Exploring a minibinder's interface with a phage antirepressor domain protein

The target is a phage antirepressor N-terminal domain-containing protein from Enterobacterales, and the binder is a helical chain of 88 residues.

Target sequence: MTSLAIANRTINVPFYGNSLFVVEHSGEAYTPMKPIVEGMGLDWKSQFNKLKSRFNTCVVEITMQLPGDNQRRSVVCMALRKLAGWLHTISPNKVRPEIRDNVIRYQEECDDVLYEYWTKGETKRDSKQRKSTATQLIPLRQTAERLITTGLGKIYPDIWKLVHQRFDIEHIHQLEPVQIGEAVEYLNALEGEYLAKETKVAEVRPQFTDEELCSLCWLWNASEYMRERIERVYPALKTLNSDFAGSFYSMAFEYKRTLNIARNLLIRETIDKTPHPSDLRDANWRNVLKRLRE

Starting binder: GMTKEEALKEIEEIFKELLKEAKELLKKFKESSNREEIREAVINSLLARIAFMIIVILVLGFDGYKKASKRFEKLFEELMEIYKEVKS

This is the structural model for those sequences.
Amino acid sequence: MTSLAIANRTINVPFYGNSLFVVEHSGEAYTPMKPIVEGMGLDWKSQFNKLKSRFNTCVVEITMQLPGDNQRRSVVCMALRKLAGWLHTISPNKVRPEIRDNVIRYQEECDDVLYEYWTKGETKRDSKQRKSTATQLIPLRQTAERLITTGLGKIYPDIWKLVHQRFDIEHIHQLEPVQIGEAVEYLNALEGEYLAKETKVAEVRPQFTDEELCSLCWLWNASEYMRERIERVYPALKTLNSDFAGSFYSMAFEYKRTLNIARNLLIRETIDKTPHPSDLRDANWRNVLKRLRE
Amino acid sequence: GMTKEEALKEIEEIFKELLKEAKELLKKFKESSNREEIREAVINSLLARIAFMIIVILVLGFDGYKKASKRFEKLFEELMEIYKEVKS
């Protein structure tokens, strides 16, 4: 029985940052290809012909409604696990300039060992000693290609940079053979953490929506405003011998810690929120995040 | 230190400051080209001030300062008129 149930999950494409729908088809995740192709600045007619002729076994047509479209349409989709093969066929000169360096870097890191084989002792060898061969690097390259297609780009937009930083290198051929295994294990651990988070989110209720987070931030703001005024009025109430002076002291000074804990939590949960600077729909976010982050 | 009359005056000054802030919020609300987008935030800011004033007025009443606090009730009524205007 063919399921038309759509997971309605989105992933960011590492090279463009667009959100894409992911649909389940026959137990496997697929993504519409036209938004990816056009988002990268490529010609859809050309890529459609390539997909049908060269990647025919990797694509299916799924009837769905894309964002911004009022009609359900037959949409050409590719399995996420096959996306890396398609990415390898892309000419960097044909993609949008903004993502070109990321595409080049991806391809260069994977093909660097082949280049050294053909250069026959170029002078570049003197300044950055190669410690591994193209064959030894195959598992690392394949792991990185797979990770790029699994949506880790939302969390880690530059997989190769993670490897470079972890092992203090500028190029992957500088890894010693034993370090290649360690790099593969490092990337697999990141994937396992990501997949566990994806499964947990899909099986449990979402934590908080953007609207709910915004409301919680305003609750913090109102509470801190009140606590500050309670602190200001306390000396006067003490002078008046108020029966409530002790309670005001507690609220003013004991709640500082509680509100700071809540503030820090909210800062962490909103750290990657970037409200549009002028969109009227984001006015509440802009105002409260400004107060929260001061 | 501070005398009881000075304490009551200090409370009154805090109330006047809150009311001044509320008047500034109302002005910004009326001048905004996106009133519906900011209405909830303005209301929440006004409600924090309202809650503080109510609590202090009730405390003064329980502590026996009701006659001295009538000025605070006037300031609170002005704040409530601002709230009603934004909410409408």

The site is a mostly helical surface near the target's C-terminus, formed by residues from W218 to F248 and from L280 to R291, with a short loop at N241 to D243. Below, every residue numbered above 200 is the target's, and the rest are the binder's. All structures and effects on binding come from computation, not experiment. Each candidate adds mutations to the running best and is compared with it.

Q: Does E21->D/D63->E compromise predicted binding?

A: Yes, severely, and the starting design stays. In that design, E21 hydrogen-bonds to the target's Y225 and forms a salt bridge with R229, while D63 hydrogen-bonds to S242 and the backbone of D243. Both mutations keep the charge but change its reach, which may matter for such precise contacts. The candidate has no reliable docked structure, so the cause remains uncertain.

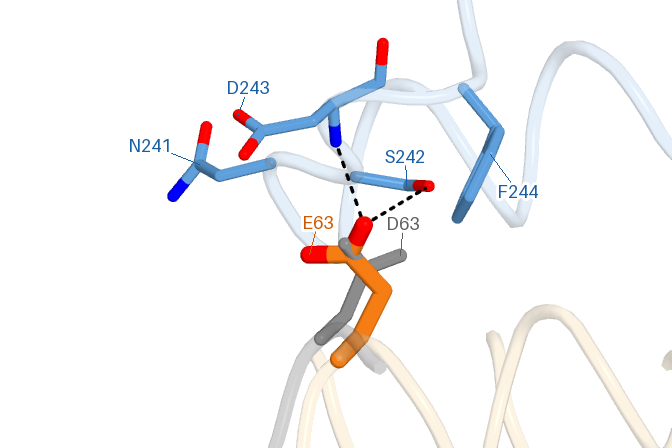
D63->E beside the target's N241 to F244, with the old side chain gray, the new one orange and target residues blue. Throughout, dashed lines are the polar contacts of just the one model drawn; the text counts only contacts that most of the models share.

Q: After L18->V/A41->S, is the binder expected to attach better?

A: Yes, far better, and this becomes the running best. Position 18 only grazes the target's Y225 and R229 either way. On the second helix, S41 keeps alanine's packing against W218 and adds hydrogen bonds to N287 and, through its backbone, N284. V56 also settles against F248. A small hydroxyl plausibly suits these asparagines, though neither mutation is tested alone.

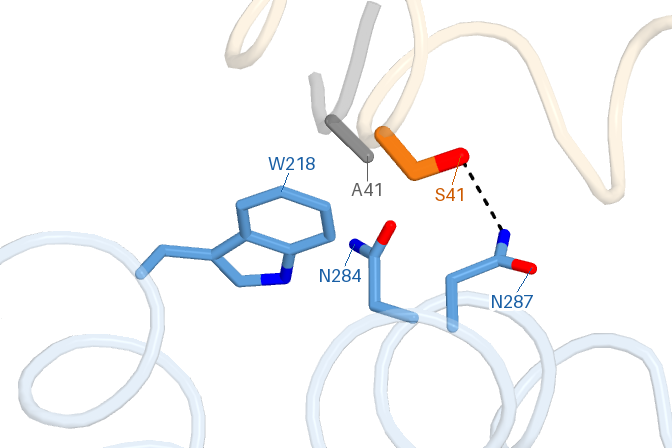
A41->S with the target's W218, N284 and N287.

Q: How does predicted affinity change with E37->H/F52->E?

A: It falls steeply, and both mutations are dropped. In the running best, E37 rests on the target's L280, and F52 lies against I230, V233 and R229. Putting a charge on that largely greasy patch is probably costly, even with an arginine nearby. However, the model cannot place this candidate with confidence, and H37 may share the blame.

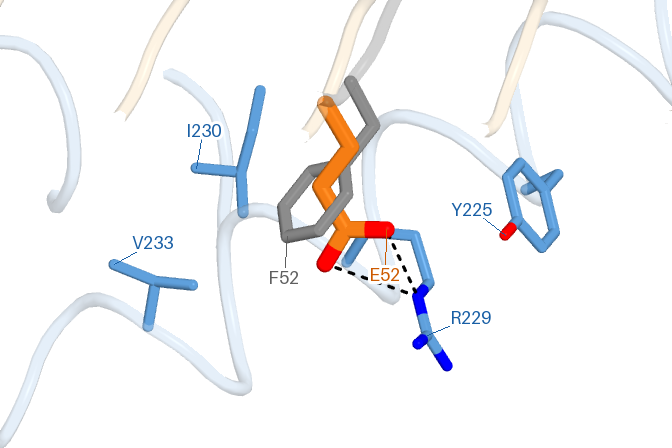
F52->E with the target's Y225, R229, I230 and V233.

Q: What should A7->Y/I14->L do to complex formation?

A: Complex formation is predicted to be strongly disfavoured, so the running best stands. On the first helix, A7 fits against the target's A236, T239 and L240, whereas tyrosine reaches P235 and gives up L240. L14 keeps isoleucine's contact with R232 but loses V233. M2, L8 and V56 lose packing too, suggesting that the new shapes disturb how the helices sit.

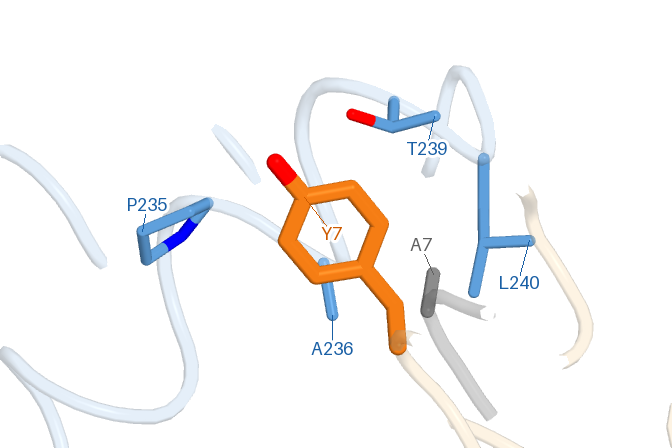
A7->Y with the target's P235, A236, T239 and L240.

Q: Would the L60->V variant be preferred over the running best?

A: No, neither is predicted to bind better, and leucine stays. L60 only brushes the target's L237 and L240, and the shorter valine still brushes L237. There seems to be little packing here to lose.

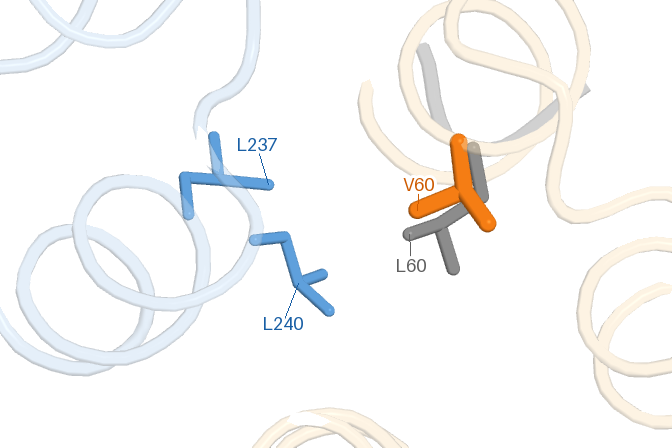
L60->V with the target's L237 and L240.

Q: Does E40->Q weaken binding in the model?

A: No, predicted binding is intact, but without a gain E40 stays. The glutamate packs against the target's N284 and hydrogen-bonds to it, while glutamine hardly meets it. That bond appears dispensable, perhaps because water is about as good a partner.

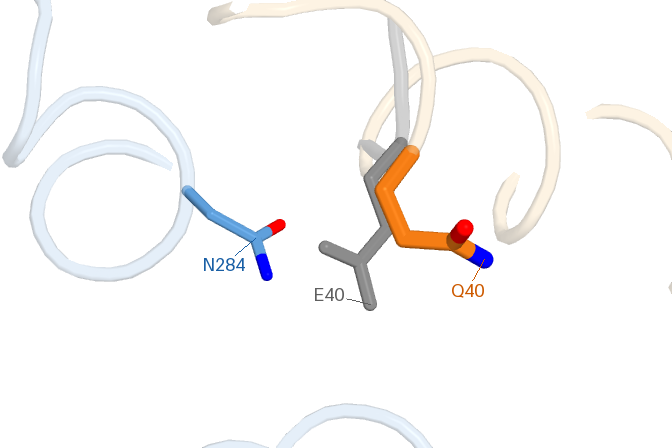
E40->Q with the target's N284.

Q: Is the binder predicted to attach better after S45->D?

A: Yes, it attaches better in the model, and D45 joins the running best. Serine on the second helix hydrogen-bonds to the target's R291. Aspartate forms a salt bridge there instead and adds a hydrogen bond to N221. This mutation comes alone, so the gain is its own, most likely from pairing a negative charge with the arginine.

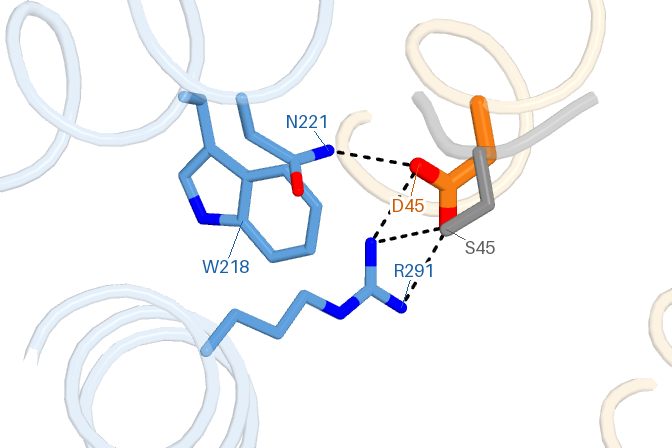
S45->D with the target's W218, N221 and R291.

Q: What happens to predicted affinity with A51->G/S69->A?

A: It holds steady, and the pair is not kept. Alanine and glycine at 51 both make only glancing contact with the target's M226. Position 69, on the third helix, has no lasting contact in either form.

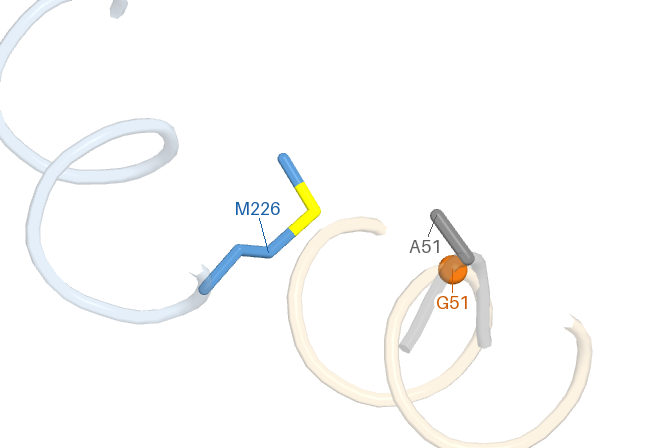
A51->G with the target's M226.

Q: How is R49->F/F52->W/D63->Y predicted to affect complex formation?

A: It is heavily disfavoured, and none of the three carries forward. F49 packs on the target's Y225 as arginine does. The larger W52 touches M226 and R229 but loses I230 and V233. Y63 trades the hydrogen bond to S242 for contacts with D243 and F244. Farther off, N34 and E37 lose contacts, although E37 finds a salt bridge with R286. Lost hydrophobic packing at 52 is a plausible cause, but the three effects cannot be separated.

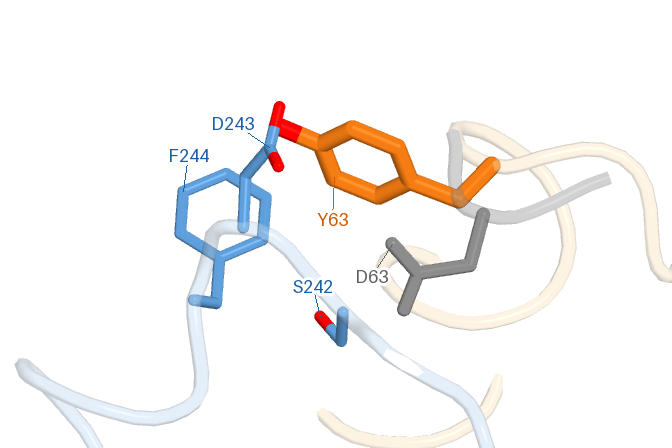
D63->Y with the target's S242, D243 and F244.

Q: Would E37->L/A48->P/R49->K be preferred for engaging the target?

A: Yes, it is predicted to bind better and becomes the running best. L37 gives up a backbone hydrogen bond to the target's N284 but packs on L280 as well as R281. P48 extends alanine's contact with A222 to Y225 and M226, and K49 stays on Y225. Nearby, I38 replaces N34 against L280, and S41 gains a hydrogen bond to N287 while losing one to N284 and its packing on W218. Proline often strains a helix, but broader nonpolar contact from the trio may outweigh that here.

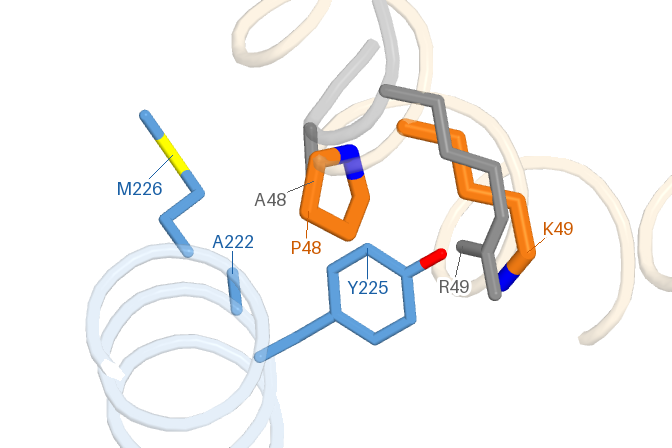
A48->P/R49->K with the target's A222, Y225 and M226.

Q: Is predicted binding compromised by E81->D?

A: No, it is about the same, and E81 remains. Neither acid at this third-helix position holds a contact with the target. V56 picks up packing on F248, with no evident benefit.

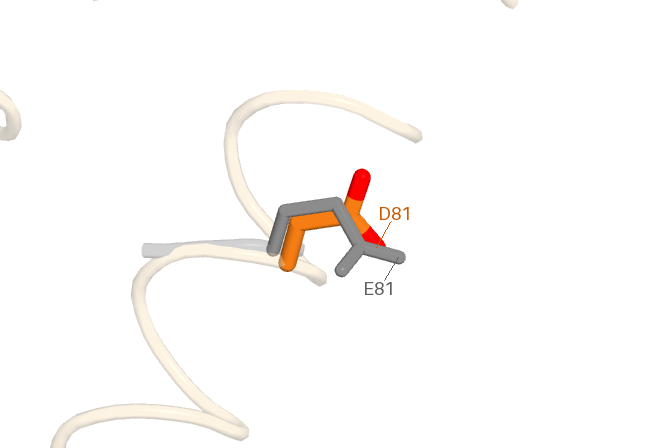
E81->D, with no target residue close enough to draw.

Q: With F62->L/Y65->F, should the binder attach better than before?

A: No, predicted attachment is about as before, so the running best is unchanged. L62 packs on the target's F244 as phenylalanine does. In the loop after the second helix, F65 still packs on L240 but lacks the hydroxyl that bonds to its backbone. V56 and D63 add some packing. Nonpolar contact may be enough at these two positions.

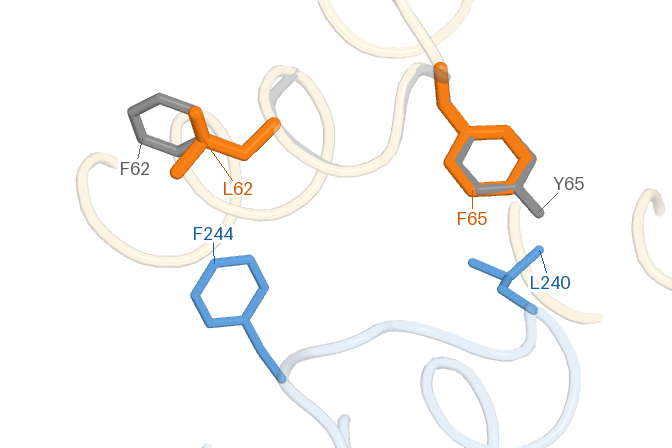
F62->L/Y65->F with the target's L240 and F244.

Q: How does predicted affinity respond to K87->A?

A: It stays level, and lysine is retained. Position 87, near the end of the third helix, makes no stable contact with the target either way. A new contact between M2 and the target's P235 brings no clear gain.

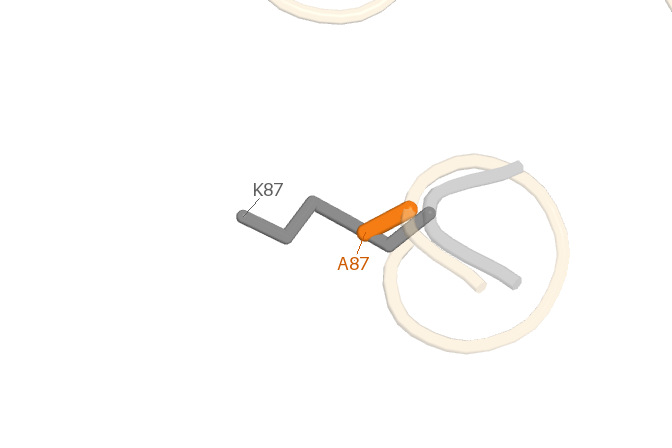
K87->A, with no target residue near enough to show.

Q: What is the expected effect of I14->W/E21->A on forming the complex?

A: Complex formation is predicted to be disfavoured, and both mutations are left behind. W14 touches the target's R232 but loses V233, as leucine did. Alanine at 21 removes the hydrogen bond to Y225 and the salt bridge with R229. E17 picks up R229, apparently without making up the difference, and P48 slips off M226. Either mutation could be responsible.

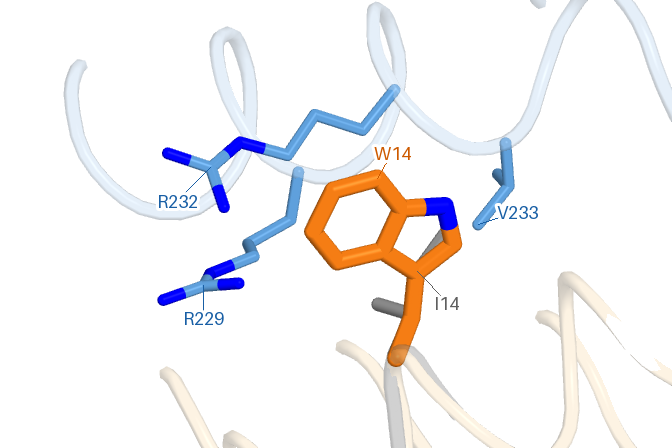
I14->W with the target's R229, R232 and V233.

Q: Would the G61->T variant be chosen over the running best?

A: No, the two are predicted to bind about equally, and glycine stays. Neither residue at this second-helix position keeps in touch with the target. V56 again meets F248 without changing the outcome.

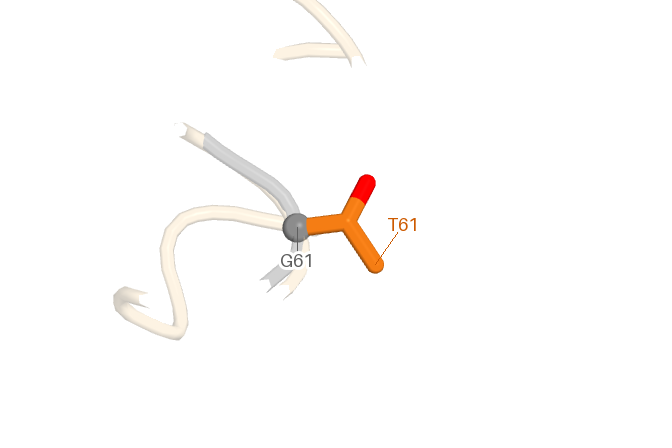
G61->T, with no target residue within drawing range.

Q: Does N34->E/L58->A compromise modelled binding?

A: No, modelled binding is preserved, though not improved, and the pair is set aside. In the loop before the second helix, E34 packs on the target's L280, which asparagine only skims. Position 58 has no persistent contact as leucine or alanine. The extra packing seems to add little.

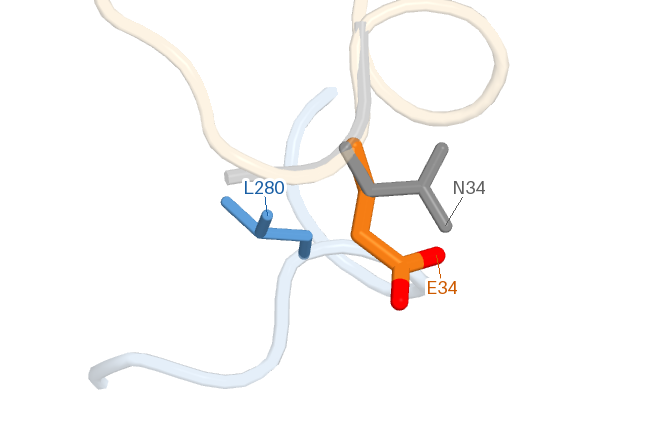
N34->E with the target's L280.

The best design overall carries L18->V/A41->S, S45->D and E37->L/A48->P/R49->K. It is predicted to bind far better than the start, with a confidently modelled interface.

Final binder: GMTKEEALKEIEEIFKEVLKEAKELLKKFKESSNRELIRESVINDLLPKIAFMIIVILVLGFDGYKKASKRFEKLFEELMEIYKEVKS

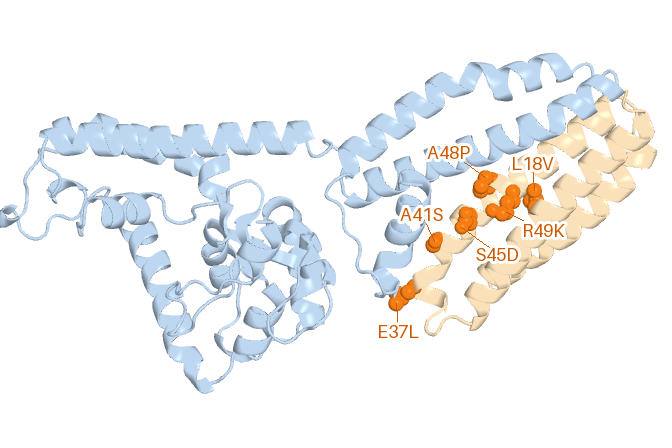
The whole final complex, with the target pale blue, the binder pale orange and side chains that differ from the start as orange spheres.

The predictions favor a close nonpolar fit along the binder's first two helices. A small A7, with L8, I11 and I14, covers the target from V233 to L240. F52 meets I230 and V233, while I55 and V59 cover L237, F244 and F248. Positions 62 and 65 tolerate other hydrophobic side chains. The favored design also puts P48 against A222, Y225 and M226, and L37 against L280 and R281, although their benefit is only seen together with K49.

Among polar contacts, the clearest predicted preference is aspartate at 45, facing the target's R291. A small hydrogen-bonding residue at 41 appears to suit N284 and N287. Glutamates at 17 and 21 pair with R232 and R229, and D63 bonds to the loop at S242 and D243.

The predictions argue against bulk at 7, reshaping I14, a charge or larger ring at 52, shortening E21 and enlarging D63, though each warning comes from combined mutations. Changes at 34, 40, 51, 58, 60 and 61, or on the third helix, offer little predicted gain with the side chains tried.